Scientist: The target is nicotinic acid mononucleotide adenyltransferase from Flavobacteriales, possibly just one domain of it: MRILIIIALMVSISLSAQKKNSSEFIKEGKFTKVITYHENGQIAQTGFLKKNRLHGRWISFDKNGKKLAMGSYNSGKKNGQWFFWRGDNLIELVYKNNTIIDKVEWGNKNKVVLNNL

The starting design is a 69-residue minibinder: QEESSSYEVARIKRIVKEQLKRNSADNPRLLKRFLRFLRAFLANGDFSDAEKKEIQKLIREVERLLRKL

The two are predicted to dock like this:
Amino acid sequence: MRILIIIALMVSISLSAQKKNSSEFIKEGKFTKVITYHENGQIAQTGFLKKNRLHGRWISFDKNGKKLAMGSYNSGKKNGQWFFWRGDNLIELVYKNNTIIDKVEWGNKNKVVLNNL
Amino acid sequence: QEESSSYEVARIKRIVKEQLKRNSADNPRLLKRFLRFLRAFLANGDFSDAEKKEIQKLIREVERLLRKL
Repeated sequence: MRILIIIALMVSISLSAQKKNSSEFIKEGKFTKVITYHENGQIAQTGFLKKNRLHGRWISFDKNGKKLAMGSYNSGKKNGQWFFWRGDNLIELVYKNNTIIDKVEWGNKNKVVLNNL
Repeated sequence: QEESSSYEVARIKRIVKEQLKRNSADNPRLLKRFLRFLRAFLANGDFSDAEKKEIQKLIREVERLLRKL
């Protein structure tokens, strides 16, 4: 169940739905490190759990080991800045308790548009 | 498993340089937003010490531009 929740959350960030068949859970004091893998054996996701909830830094990777998404959770909810690669552009979403409160697309050829200045 | 971390730093360097070229470097709101973005990117990316130094150089360059205003 926890594995499915982790996969479902990261799949919504990833552009592909993937059938996950392996995960590692490594206890490190109050935290549990989580590592999941693509079918080709490359790392798909890394992050932490605290009290069985998503917590701290989380990073997802494509099948070639390049970062797709990164950000932080607090008690199972996205909080703070999240970064998603979309082609050559980097999308920054600012979350407060899973709610998007700001968005910037970095790397386009036009000026940056700042919301709610 | 080895991450392509130098690849990510090269992409960020290009983004910062392109955005500074296309946006006025005398816009303090944009420079402050750049700093917040770069600092958060550094904090969330799990970079090597060498990669962190490269990103910190970018941060210091933007800080320098902001101080000129």

How does it sit?

Colleague: The structures and binding effects are all computational predictions, with no experimental measurements behind them. Two binder helices lie across the target's strands and neighboring loops. Helix 1 runs from the target's Lys66 and Lys67, past Trp85, to the loop spanning Gly107 to Val112. Helix 2 covers the target's Met70, Phe83, Leu90 and Trp106, with salt bridges alongside.

Scientist: What does Phe37Gln do in the binder's helix 2?

Colleague: Phe37 rests against the target's Phe83, Leu90 and Trp106. With glutamine, the design is predicted to bind far more weakly, and no reliable bound arrangement emerges. A polar amide is probably a poor partner for that greasy patch.

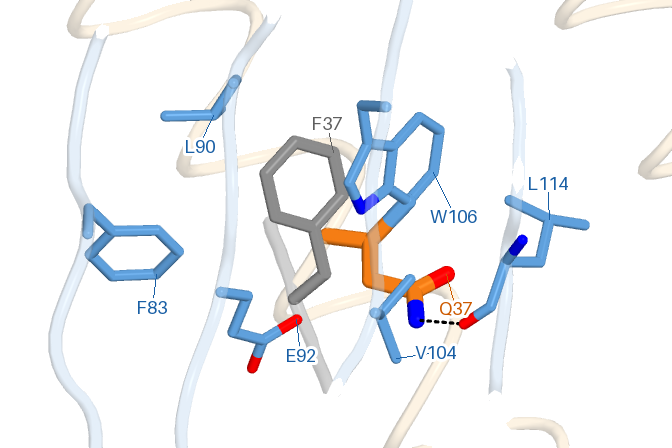
Phe37Gln near the target's Phe83, Leu90 and Trp106, with the old side chain gray, the new one orange and target residues blue. Throughout, dashed lines are the polar contacts of just the one model drawn; the text goes by what most predictions agree on, which may be fewer bonds.

Scientist: And next door, Arg36Phe? The arginine forms a salt bridge with the target's Asp102.

Colleague: That is expected to help, and it becomes the best design so far. Phe36 lies against the target's Gln81 and hydrogen-bonds to it through its own backbone. Helix 1 also adjusts, with Arg14 and Glu18 reaching the target's Asn108. The new fit seems to outweigh an exposed salt bridge.

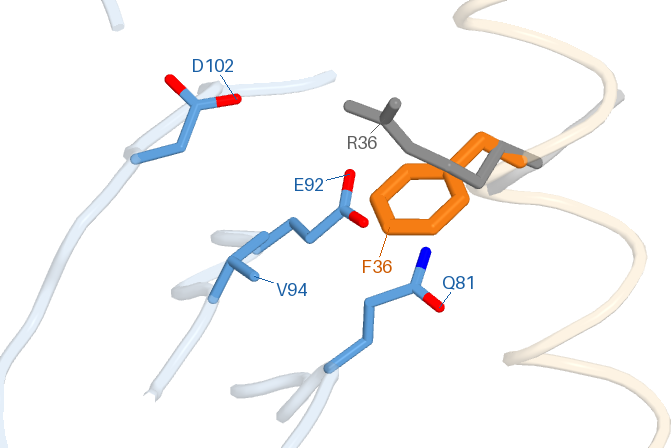
Arg36Phe with the target's Gln81, Glu92, Val94 and Asp102.

Scientist: With that ring against the target's Gln81, what about Phe36Tyr?

Colleague: Predicted binding is about the same. Tyrosine keeps the contact and the backbone hydrogen bond, so the shared ring appears to matter more than the hydroxyl. Phe36 stays.

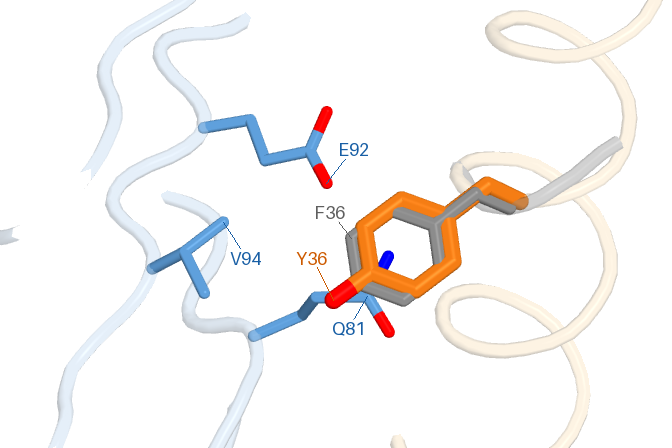
Phe36Tyr beside the target's Gln81, Glu92 and Val94.

Scientist: In helix 1, Tyr7 leans on the target's Lys66. How does Tyr7Glu fare?

Colleague: The predicted effect is negative. Glu7 makes a salt bridge with Lys66, but binder contacts from Arg14 to Asn108 and from Ile15 to Trp85 disappear. A ring along the lysine's hydrocarbon stem may steady the helix better than a charge pair competing with water.

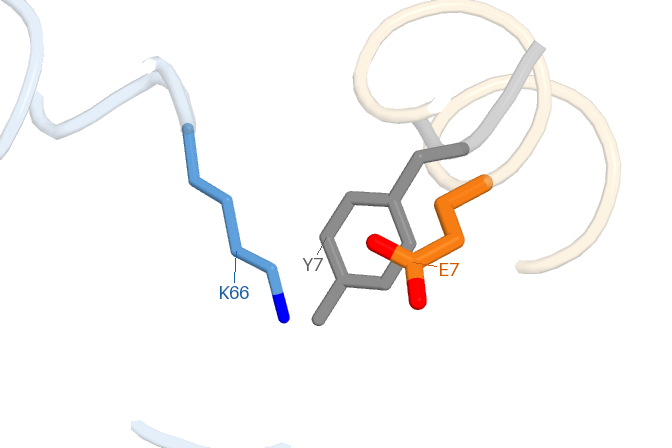
Tyr7Glu next to the target's Lys66.

Scientist: What about Phe37Met, at the position touching the target's Phe83, Leu90 and Trp106?

Colleague: This design is predicted to bind more tightly, so the best design so far now carries Arg36Phe/Phe37Met. Methionine keeps Phe83 and Trp106 and exchanges Leu90 for Glu92, while the binder's Asn44 gains a hydrogen bond to the target's Gln81 backbone. Given the glutamine result, the site seems to need a nonpolar side chain, and a flexible one may settle in better than a rigid ring.

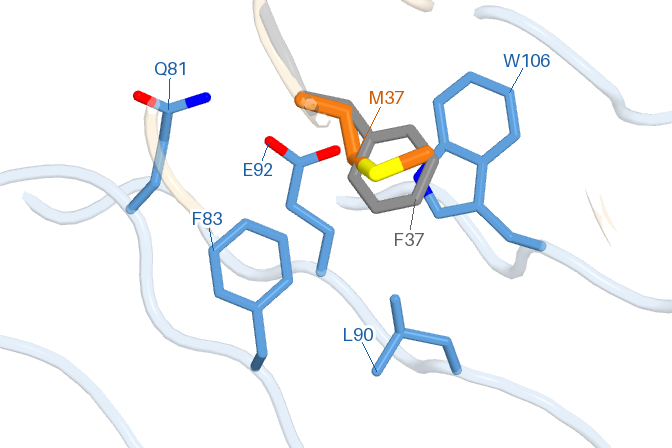
Phe37Met among the target's Phe83, Leu90, Glu92 and Trp106.

Scientist: Leu30, in helix 2, now only grazes the target's Trp106, Val112 and Leu114. What happens with Leu30Gly?

Colleague: It is expected to hurt, and Leu30 stays. Glycine makes no lasting contact, and helix 1 loses its links to the target's Gly107 and Asn108. Glycine tends to destabilize helices, so the leucine may be supporting the binder's own shape.

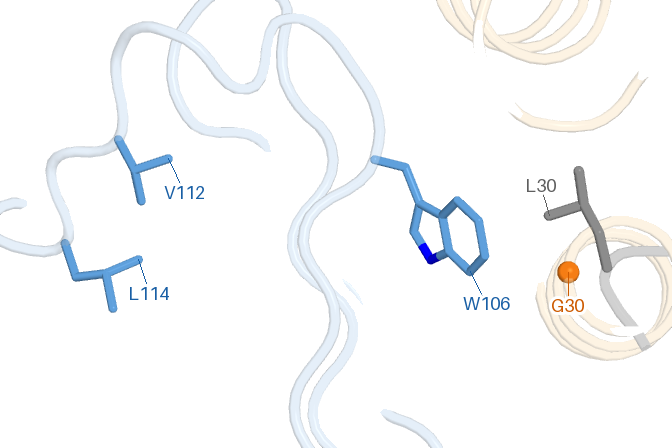
Leu30Gly near the target's Trp106, Val112 and Leu114.

Scientist: And Asp46Ala, in the loop after helix 2?

Colleague: Asp46 touches the target's Ile59 and forms a salt bridge with Arg57. The substitution is predicted to impair binding. Alanine merely brushes the target's Ile59 and Lys67, so the lost charge pair, which probably secures this end of the binder, is the likely cause.

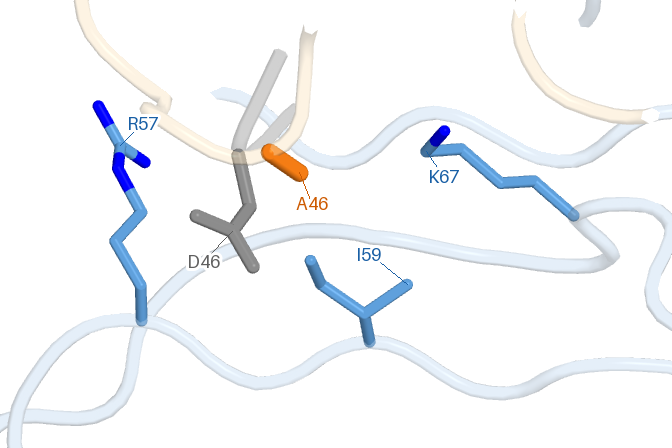
Asp46Ala with the target's Arg57, Ile59 and Lys67.

Scientist: Ser4, early in helix 1, has no persistent partner on the target. What does Ser4His do?

Colleague: The predicted effect is neutral, and serine stays. Histidine finds no regular partner either, presumably because the position is mostly exposed to water.

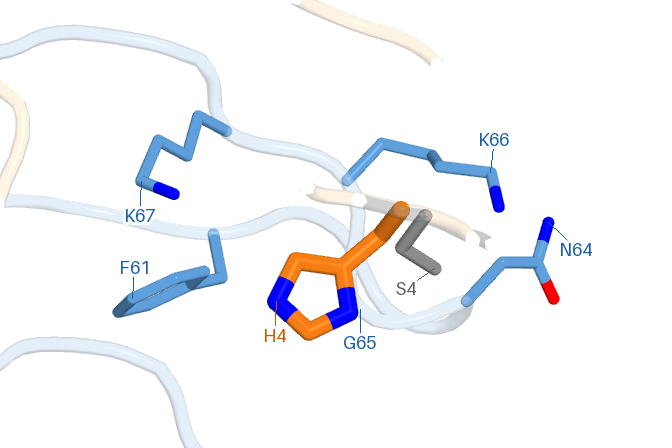
Ser4His near the target's Asn64, Gly65, Lys66 and Lys67.

Scientist: Further along that helix, what about Gln19Glu?

Colleague: Gln19 hydrogen-bonds to the target's backbone at Gly107, Asn110 and Val112, and touches Lys111 and Val112. With glutamate, the design is predicted to bind more weakly. Glu19 sits against Trp106 and Val112 without those hydrogen bonds, and the binder's contacts with Asn108 go too. Glutamine's amide can both donate and accept hydrogen bonds, whereas a carboxylate only accepts, which probably suits this loop less well.

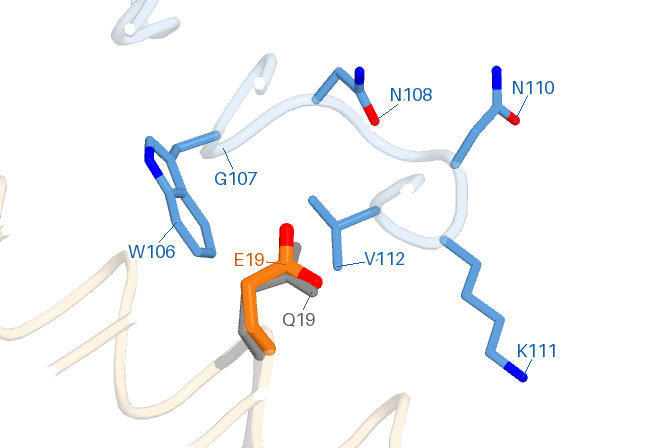
Gln19Glu beside the target's Trp106, Gly107, Asn110 and Val112.

Scientist: Ile12, also in helix 1, lightly touches the target's Trp85 and Leu90. How does Ile12Val compare?

Colleague: It is expected to make little difference, so isoleucine stays. Valine rests on Trp85, and either branched, nonpolar side chain seems adequate there.

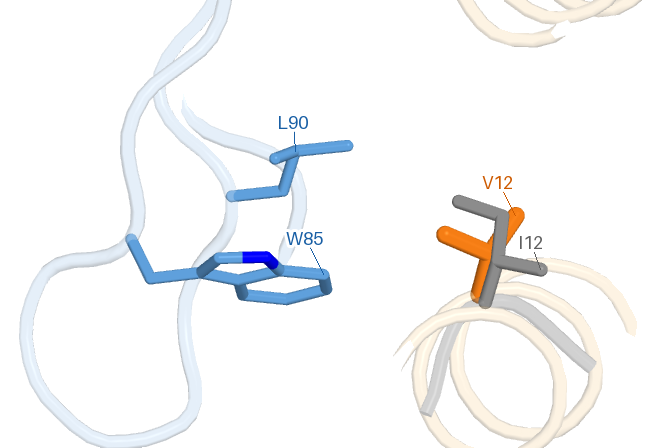
Ile12Val with the target's Trp85 and Leu90.

Scientist: What does Arg33Leu do in helix 2?

Colleague: Arg33 forms salt bridges with the target's Glu92 and Asp102 while lying along Trp106 and Leu114. The predicted effect is strongly negative, and the complex can no longer be placed with confidence. Leucine could offer nonpolar contact, but it lacks the reach and charge to satisfy those acids. Unlike the starting Arg36, this arginine looks like an anchor.

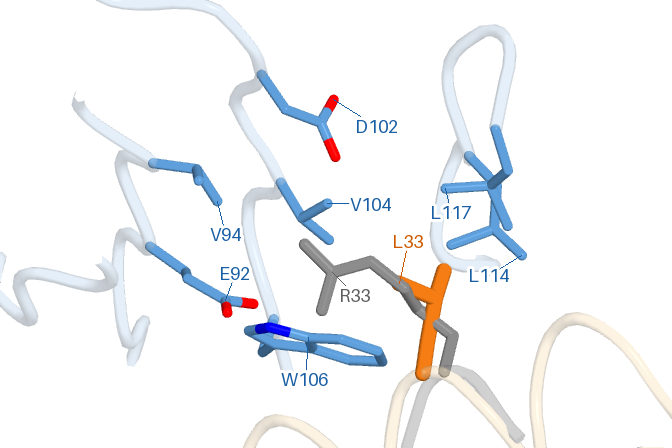
Arg33Leu, laid onto the earlier design's pose, with the target's Glu92, Asp102, Trp106 and Leu114.

Scientist: Back at the unpartnered Ser4, what about Ser4Gln?

Colleague: Predicted binding is essentially unchanged, so serine remains. Glutamine does touch and hydrogen-bond to the target's Lys66, but an exposed bond may gain little over bonding with water.

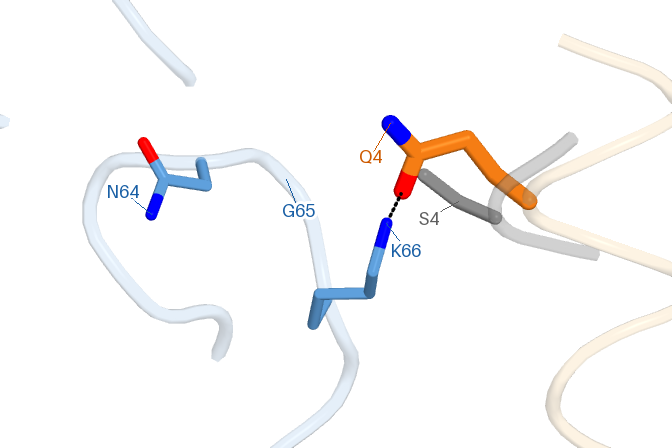
Ser4Gln near the target's Asn64, Gly65 and Lys66.

Scientist: Arg14, in helix 1, contacts the target's Asn108. And Arg14Lys?

Colleague: That is expected neither to help nor to hurt, and arginine is retained. Lysine keeps the contact, suggesting that either long, positive side chain serves.

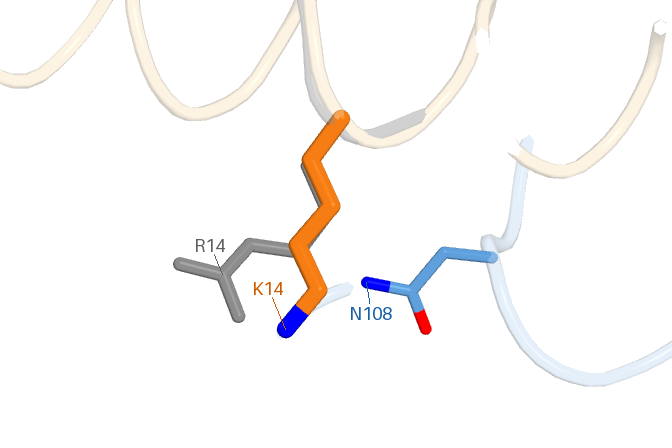
Arg14Lys beside the target's Asn108.

Scientist: How about Glu8Lys, in the same helix?

Colleague: Glu8 lies against the target's Lys67 and hydrogen-bonds to its backbone and to Trp85. The substitution is predicted to impair binding severely, leaving no dependable model of the complex. Lysine cannot accept those hydrogen bonds, and it probably brings positive charge too close to the target's Lys66 and Lys67.

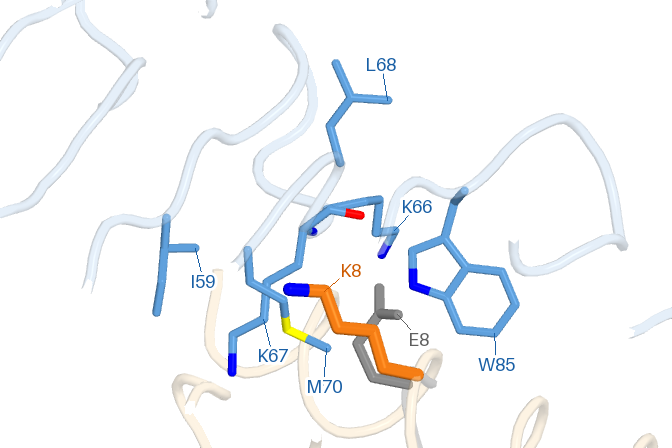
Glu8Lys, laid onto the earlier design's pose, with the target's Lys66, Lys67 and Trp85.

Scientist: Ala40, in helix 2, sits against the target's Gln81 and Phe83. What does Ala40Leu give?

Colleague: A design predicted to bind much more weakly. Leucine touches the same residues, but the binder loses Phe36's hydrogen bond to Gln81, Arg33's contact with Leu114 and Ile15's with Trp85. The extra bulk probably wedges the helix out of position.

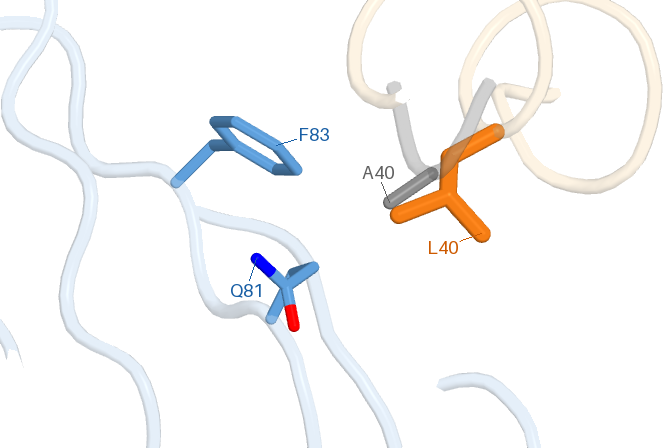
Ala40Leu against the target's Gln81 and Phe83.

Scientist: At the end of helix 2, Gly45's backbone hydrogen-bonds to the target's Lys67. What about Gly45Tyr?

Colleague: It is expected to hurt. Tyrosine reaches the target's Met70, Gly71 and Phe83 and bonds to the Gln81 backbone, but the Lys67 bond goes. The binder's Met37, Phe41 and Asn44 also lose contact with Glu92, Trp85 and Gly71, respectively. The ring may displace its neighbors, and glycine may better suit the turn out of the helix.

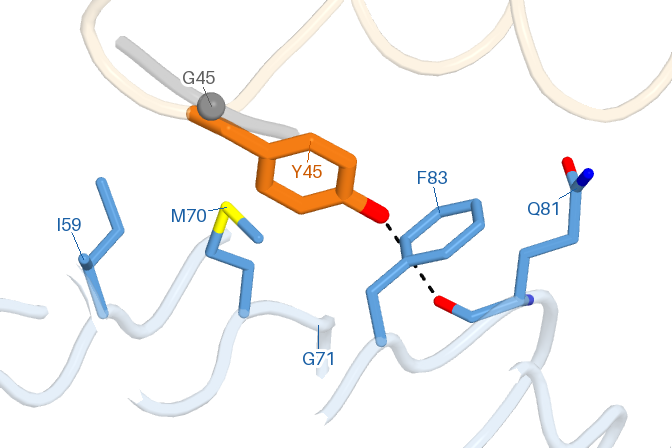
Gly45Tyr with the target's Met70, Gly71, Gln81 and Phe83.

Scientist: In the following loop, Phe47 just skims the target's Lys67 and Met70. How does Phe47Asp fare?

Colleague: The predicted effect is negative. Aspartate forms a salt bridge with Lys67, but the binder's Ala43 and Asn44 lose their hydrogen bonds to the target's Arg57 and Gln81. The phenylalanine may help shape this corner of the binder, though the contacts alone cannot establish that.

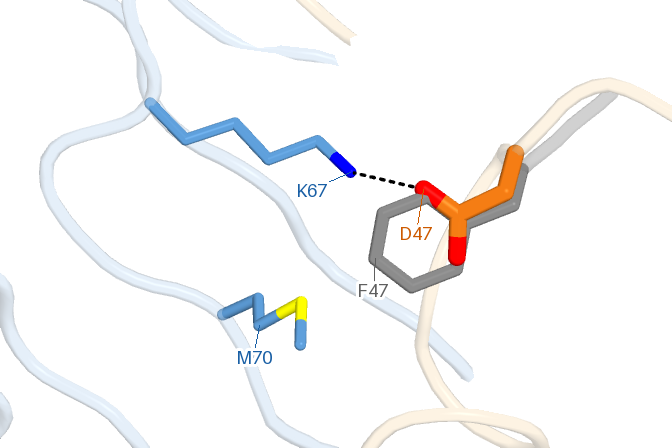
Phe47Asp near the target's Lys67 and Met70.

Scientist: Which design is best overall?

Colleague: The one carrying Arg36Phe/Phe37Met, which is predicted to bind far more tightly than the starting design and has a confidently modelled interface. Its sequence is: QEESSSYEVARIKRIVKEQLKRNSADNPRLLKRFLFMLRAFLANGDFSDAEKKEIQKLIREVERLLRKL

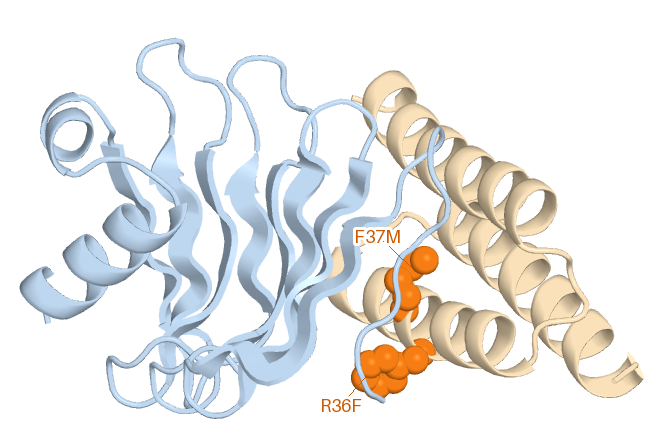
The final complex, with the target pale blue, the binder pale orange and the side chains that differ from the start as orange spheres.

Scientist: So what does this target want from a binder?

Colleague: The predictions favor nonpolar cover over the target's Phe83, Trp85, Leu90 and Trp106. On the binder, that means flexible methionine at 37 and small alanine at 40, supported by Ile15, Phe34 and Phe41, whose roles rest on contacts alone. An aromatic ring suits 36, beside the target's Gln81, and 7, beside Lys66.

Around that center, they favor specific polar partners: Arg33 for the target's Glu92 and Asp102, Glu8 for Trp85 and the Lys67 backbone, Gln19 for the backbone from Gly107 to Val112, and Asp46 for Arg57. Binder positions 4, 12 and 14 tolerate the substitutions tried.

They disfavor a polar amide at 37, bulk at 40 or 45, positive charge at 8, negative charge at 19, and removing the charge at 33 or 46. Leu30 and Phe47 are worth keeping despite their faint contacts, and trading the ring at 7 or 47 for a new salt bridge is expected to hurt.